Q: The target is a helix-turn-helix protein from Micrococcales. The site combines greasy side chains on a helix with acidic and polar groups around them, so a binder has to cover the former without stranding the latter away from water. These are the sequences.

Target: MNEDFSMLEARAAALVASHEQLMRDLIEMRHLHDLTQEVIADRMGVSQPTVAAFERYDSNPTLSTIRRYALAVHARIENKVEDACLNPDHQFDEIVKRSYATSSSVPVFMPRRTEARFEYWSSPKVMIRANG

Starting binder: SEAIRALRIIKEMILYYRDLVKEAVRRYLSGEGGSGSSENLVRGVEAARRYAADPEAFEALSDSMQEAVRLLMEVIAEAQQ

Modelled complex:
Amino acid sequence: MNEDFSMLEARAAALVASHEQLMRDLIEMRHLHDLTQEVIADRMGVSQPTVAAFERYDSNPTLSTIRRYALAVHARIENKVEDACLNPDHQFDEIVKRSYATSSSVPVFMPRRTEARFEYWSSPKVMIRANG
Amino acid sequence: SEAIRALRIIKEMILYYRDLVKEAVRRYLSGEGGSGSSENLVRGVEAARRYAADPEAFEALSDSMQEAVRLLMEVIAEAQQ
Repeated sequence: MNEDFSMLEARAAALVASHEQLMRDLIEMRHLHDLTQEVIADRMGVSQPTVAAFERYDSNPTLSTIRRYALAVHARIENKVEDACLNPDHQFDEIVKRSYATSSSVPVFMPRRTEARFEYWSSPKVMIRANG
Repeated sequence: SEAIRALRIIKEMILYYRDLVKEAVRRYLSGEGGSGSSENLVRGVEAARRYAADPEAFEALSDSMQEAVRLLMEVIAEAQQ
């Protein structure tokens, strides 16, 4: 029972993290183009408060709304779906994610080191190639 | 926030694995899973209780998060009985 909870929690956490990253990336695209929420609202045919609600930390917009916002900020979105039951690398990814999940107020058992954090933050993206 | 992230995670689990979440909540509330309980479970339960007790904070949540609070409070009630 506890092992089933931990496995399903890890999968749910990954899905939530994926949603949050998508939202952050969309908002960053707006900033990259120096667009205001008012400009985005005009492009989407909605009010500025509607765009502000989309950008809230507790937002859960429909996929249709996400696509409309993406068009307004000139974003391309690509989706990848994998079988969580048949991918051993997915299990590894969850272990790595837990090892680096210190964005909350208290690190679990991985104290943040300035040099290590900087290197590790580069390293997950550079596991294909060492930074350098 | 940490509380919103926890509520999102637990909501996803409730939607598909309600009995599993209920048992985890029961263990947490009974003290069996105190220090061993998942951080997200603990944060989610405590956040749901806090929002359920504070109408202004609850009404400020998105519809999705209001549903998360309602679902988890239902599971808490079921786990206690």

How are mutations judged?

A: Each variant is compared with the working design, the best one so far. All structures and binding effects here are computed, not measured.

Q: Weaker or stronger: the binder with L41E?

A: Weaker, in the prediction. L41, on the binder's third helix, rests against target F5. With glutamate there, no reliable bound arrangement emerges, so the new contacts are unknown. A carboxylate is probably a poor neighbour for a phenyl ring, and leucine stays.

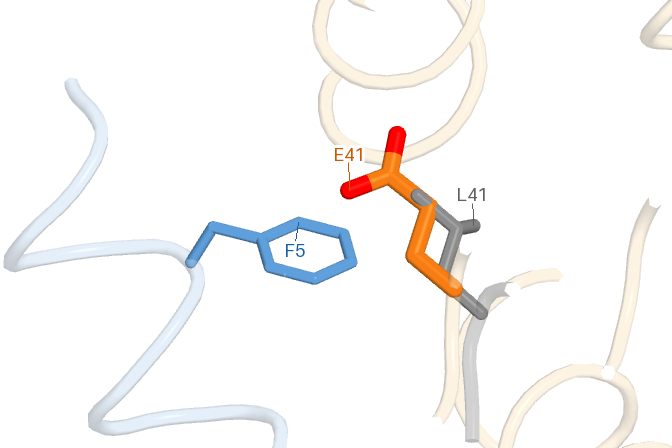
L41E beside target F5, with the old side chain gray, the new one orange and target residues blue. These views use one predicted model apiece and draw its polar contacts as dashes; some don't hold up in repeat predictions, and the text doesn't count them.

Q: Is R8N expected to increase affinity for the target?

A: No, no change is expected. R8, on the binder's first helix, lies against target V16 and D58, forms a salt bridge with E20 and hydrogen bonds to the backbone of Y57 and S59. Asparagine keeps only the V16 contact, and the contacts do not explain why that loss costs so little. Arginine remains.

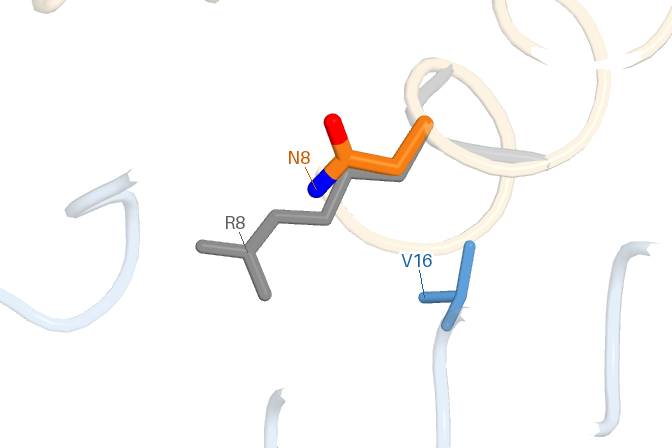
R8N near target V16, with the old binder laid onto the new pose.

Q: Would R8Y be a step backward?

A: No, the prediction is more like standing still. Tyrosine gives up the salt bridge but touches target V16, D58 and N60, and hydrogen bonds to the D58 backbone. It reaches more of the target than asparagine does, to no advantage, and is not kept.

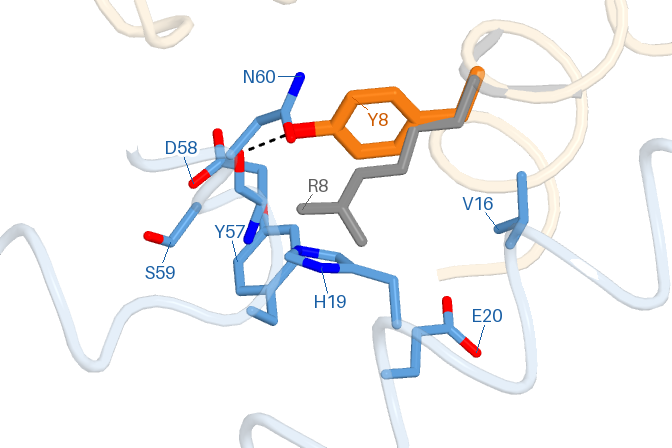
R8Y among target V16, E20 and the loop from Y57 to N60.

Q: Does binding get worse or better with L61A?

A: Most likely neither, as modelled. L61, in a binder loop, only grazes target D58, and alanine makes no lasting contact. There seems to be little to lose here, and the working design is unchanged.

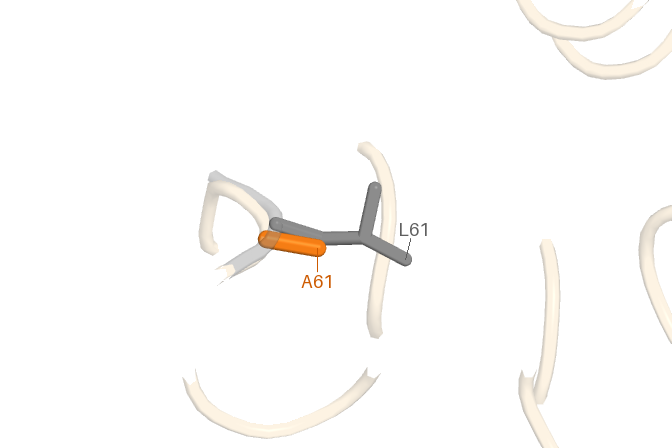
L61A, with the old binder laid onto the new pose and no target residue close enough to draw.

Q: Does R5N improve binding?

A: No, it makes predicted binding worse. R5, on the binder's first helix, forms a salt bridge with target E20, although it also sits near the like charge of target R24. The asparagine variant cannot be placed on the target with confidence. A short, neutral amide cannot replace the ion pair, which may matter more than any relief from repulsion. R5 is retained.

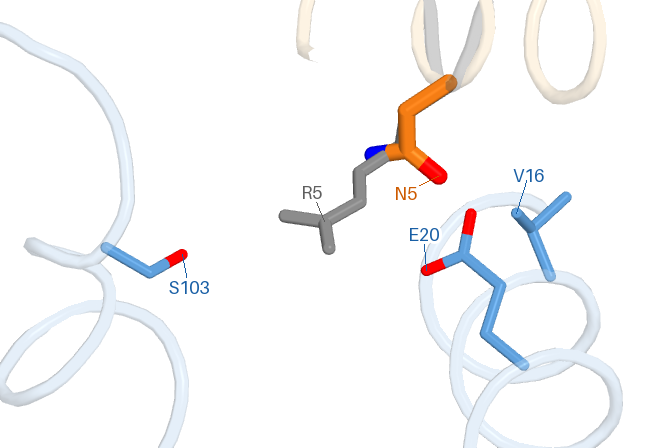
R5N near target V16, E20 and S103, with the variant laid onto the earlier design's pose.

Q: Is the binder weaker or stronger with E2Q?

A: Neither, by the computation. Position 2 is at the start of the binder's first helix, and neither glutamate nor glutamine stays in touch with the target. Removing this charge appears immaterial, so E2 stays.

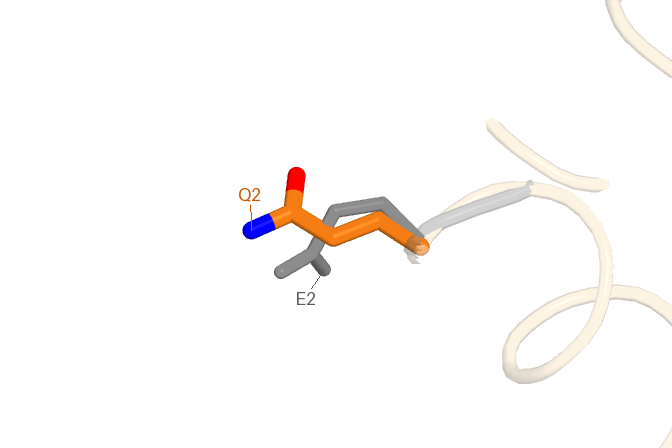
E2Q, with the old binder laid onto the new pose and no target residue within drawing range.

Q: Is I4Y expected to raise affinity?

A: No, it is expected to stay level. I4, on the binder's first helix, leans on target Y57 and D58, and tyrosine meets the same residues. The larger ring finds no new partner and is not adopted.

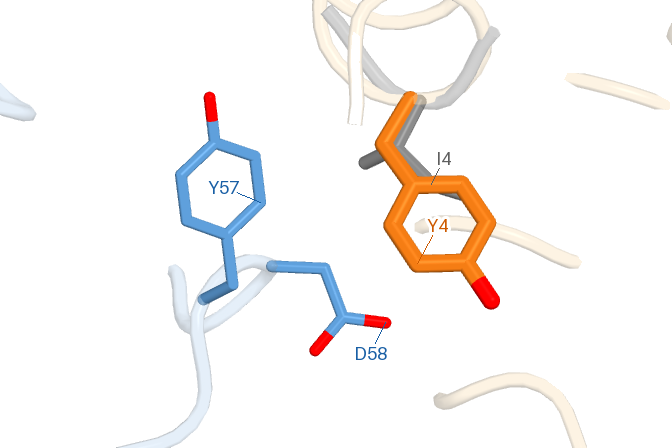
I4Y against target Y57 and D58, with the old binder laid onto the new pose.

Q: Would R8T set the binder back?

A: No, predicted binding holds steady. Like asparagine, threonine touches only target V16, losing arginine's salt bridge and backbone hydrogen bonds. Every side chain tried here keeps V16, which suggests that the polar network is dispensable. With nothing gained, R8 stays.

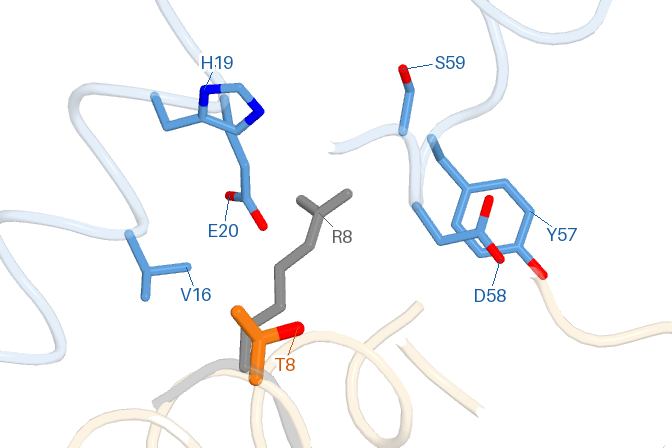
R8T with target V16, H19, E20 and the loop from Y57 to S59.

Q: Does binding get worse or better with S1I?

A: Most likely neither, according to the model. Serine at the binder's N-terminus just brushes target Y57, while isoleucine settles against it. A nonpolar side chain suits that residue, but a contact at a mobile chain end may be worth little. It is not carried forward.

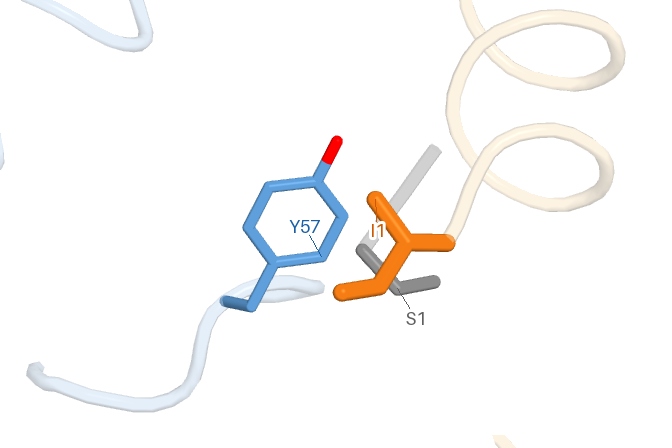
S1I beside target Y57.

Q: Does R43N improve binding?

A: No, it is predicted to be roughly neutral. Position 43 shares the binder's third helix with L41, but neither arginine nor asparagine holds a contact with the target. The working design keeps arginine.

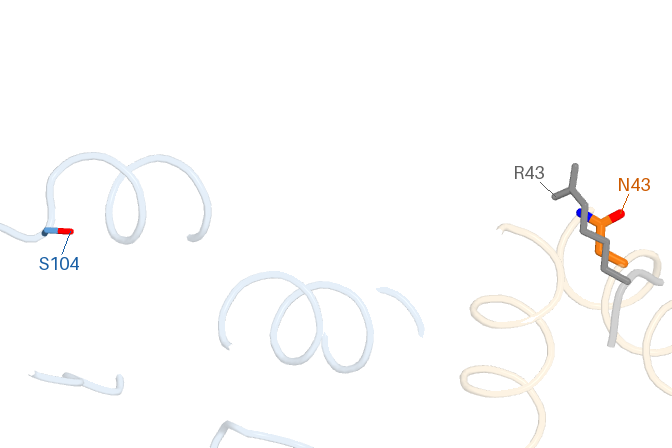
R43N with target S104.

Q: Weaker or stronger with E2P?

A: Neither, as computed. Proline, like glutamate and glutamine, has no persistent target partner at this position. Its constrained backbone is often tolerated at the start of a helix, as it seems to be here, but it earns no place in the design.

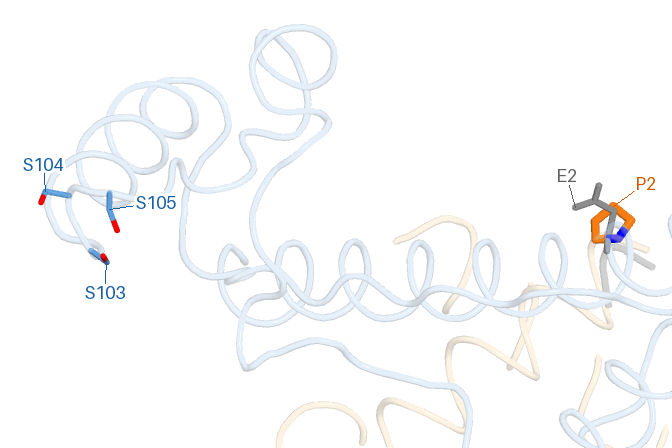
E2P with target S103, S104 and S105.

Q: Is R27I expected to increase affinity?

A: No, no shift is expected. R27, on the binder's second helix, makes only glancing contact with target N2, and isoleucine loses that. The contact is apparently too marginal to matter, and the mutation is dropped.

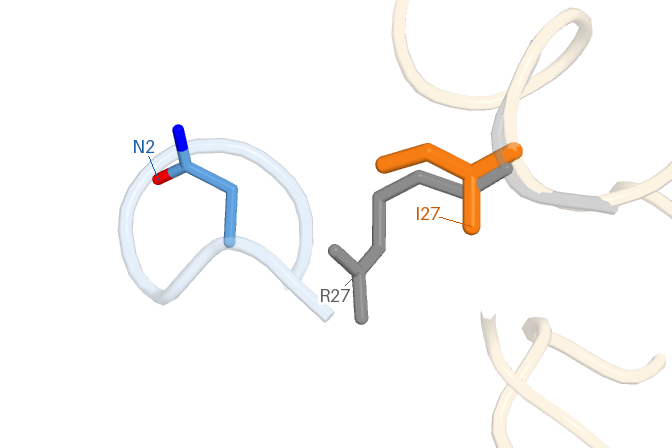
R27I near target N2.

Q: Would S64D be a step backward?

A: No, it is a predicted step forward. S64, on the binder's fifth helix, hydrogen bonds to target N60. Aspartate preserves that bond and also presses against N60. A carboxylate is a good acceptor for an asparagine amide, and the closer fit plausibly helps. S64D enters the working design.

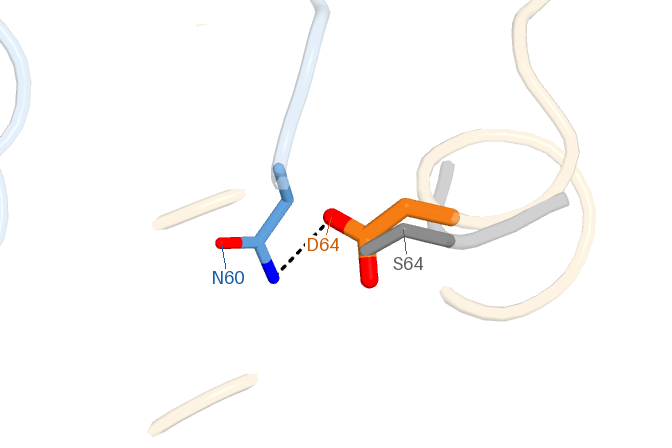
S64D beside target N60.

Q: Does binding get worse or better with L20Y?

A: Worse, most likely, on the model's evidence. In the working design, L20 on the binder's second helix sits against target D4 and F5. Tyrosine loses both and touches target L8 instead. The long, flat ring probably cannot sit where the branched leucine does, so L20 is kept.

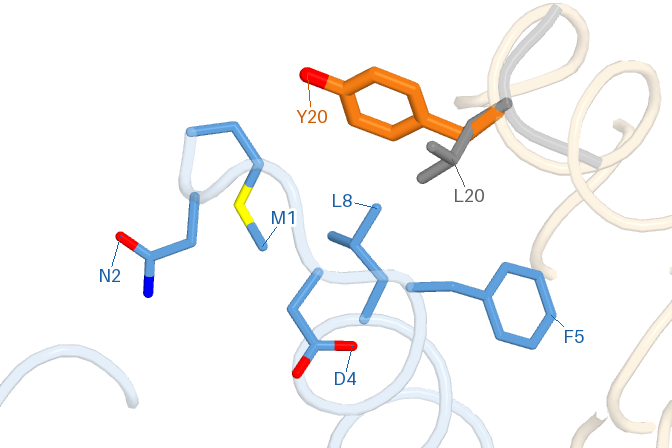
L20Y among target M1, N2, D4, F5 and L8.

Q: Does A24P improve binding?

A: Yes, predicted binding improves greatly. Alanine, on the binder's second helix, touches target F5, and so does proline. Elsewhere, binder Y16 gains contact with target L8 and binder V21 with F5, while binder R8 loses a hydrogen bond it was making to the target's D58 backbone. Proline rings pair well with aromatic ones, and the backbone constraint may reshape the helix so that its neighbours cover more nonpolar surface. A24P joins S64D.

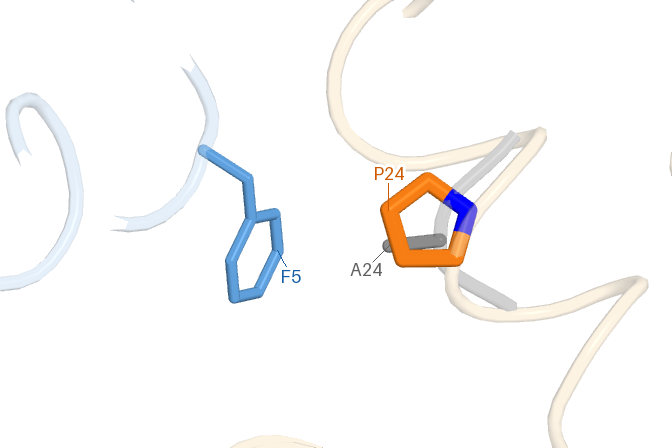
A24P against target F5, with the old binder laid onto the new pose.

Q: Weaker or stronger: the binder with Y17R?

A: Stronger, in the prediction. Y17, in the loop after the binder's first helix, now lies on target M1, whereas arginine lies on L8. Binder M13 also picks up target A12, while binder L20 and V21 lose F5. Arginine's methylene chain can cover a leucine and leave its charge in water, which may help, though this mixed exchange does not fully explain the gain. Y17R is carried forward.

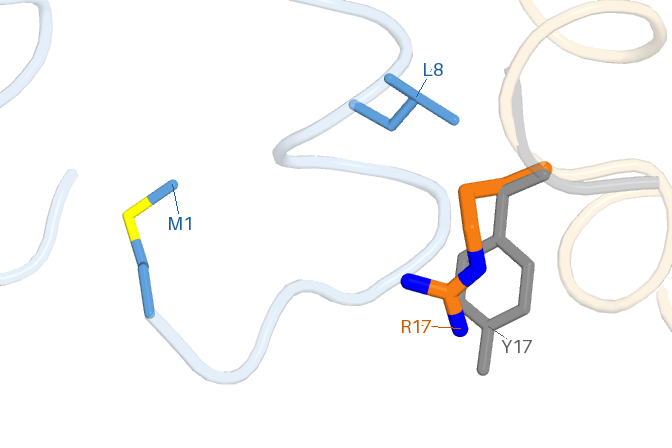
Y17R with target M1 and L8.

Q: Is S35E expected to raise affinity?

A: No, it is expected to make no difference. Position 35 lies in the binder's glycine- and serine-rich loop, and neither side chain engages the target for long. The added charge presumably faces water, and serine stays.

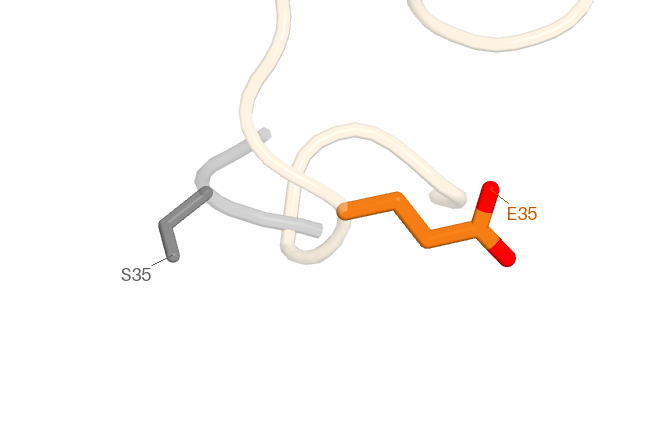
S35E, with the old binder laid onto the new pose and no target residue near enough to show.

Q: Would L41F be a step backward?

A: Yes, modelled binding worsens. Phenylalanine still meets target F5, as leucine does, but binder M13 loses target A12 and binder S38 loses F5. The bulkier ring may nudge its neighbours away. Together with the glutamate result, this suggests that the position needs both nonpolar character and the right shape. L41 remains.

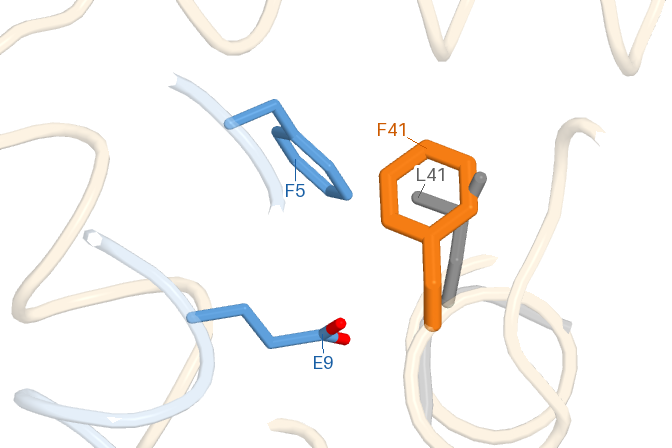
L41F near target F5 and E9.

Q: Does binding get worse or better with M13Y?

A: Most likely far worse, as computed. M13, on the binder's first helix, nestles among target F5, L8, E9 and A12. Tyrosine touches them all and adds a hydrogen bond to E9, but binder S38 slips off F5 and binder S62 no longer lies against D58. A rigid ring may prop the surfaces apart where flexible methionine adapts, at a cost the new bond cannot repay. Methionine is kept.

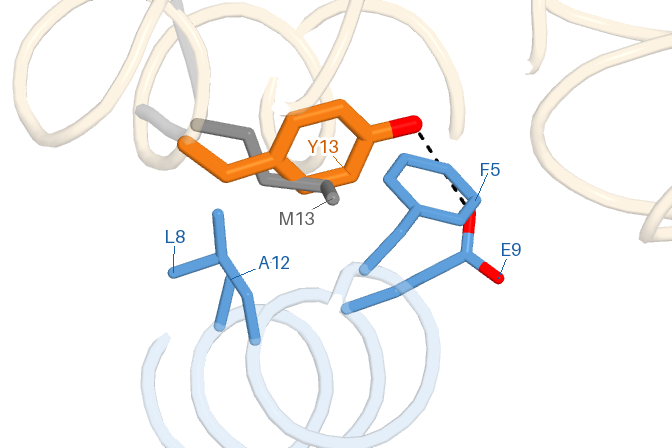
M13Y among target F5, L8, E9 and A12.

Q: Which design comes out best overall?

A: The one carrying Y17R/A24P/S64D. It is predicted to bind far better than the starting binder, with a confidently modelled interface.

Final binder: SEAIRALRIIKEMILYRRDLVKEPVRRYLSGEGGSGSSENLVRGVEAARRYAADPEAFEALSDDMQEAVRLLMEVIAEAQQ

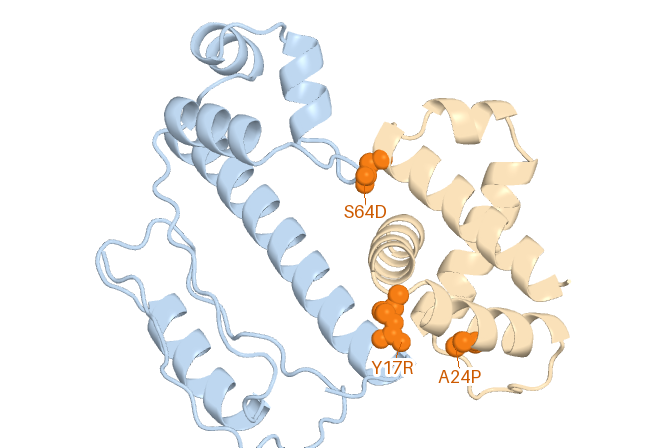
The final complex, with the target pale blue, the binder pale orange and the side chains that differ from the start as orange spheres.

Q: What does this target want from a binder?

A: The predictions favor close, well-fitted coverage of target F5, L8 and A12. That means flexible methionine at binder position 13, leucine at 20 and 41, proline at 24 against F5, and arginine at 17 along L8. Binder I9 and Y16 extend this nonpolar surface, though no variant tests them.

Among polar contacts, the predictions favor arginine at binder position 5, paired with target E20, and aspartate at 64, facing target N60. Binder S38 and N40 hydrogen bond to target E9, and the backbones of binder A60 and S62 to target R56 and D58, all likewise untested. Binder positions 4 and 8 touch the target yet accept the replacements tried, while peripheral positions 1, 2, 27, 35, 43 and 61 make little difference.

The mutations to avoid, on these predictions, are a negative charge at binder position 41, the loss of arginine at 5, and aromatic rings at 13, 20 or 41, where fit appears to count for more than size or an extra hydrogen bond.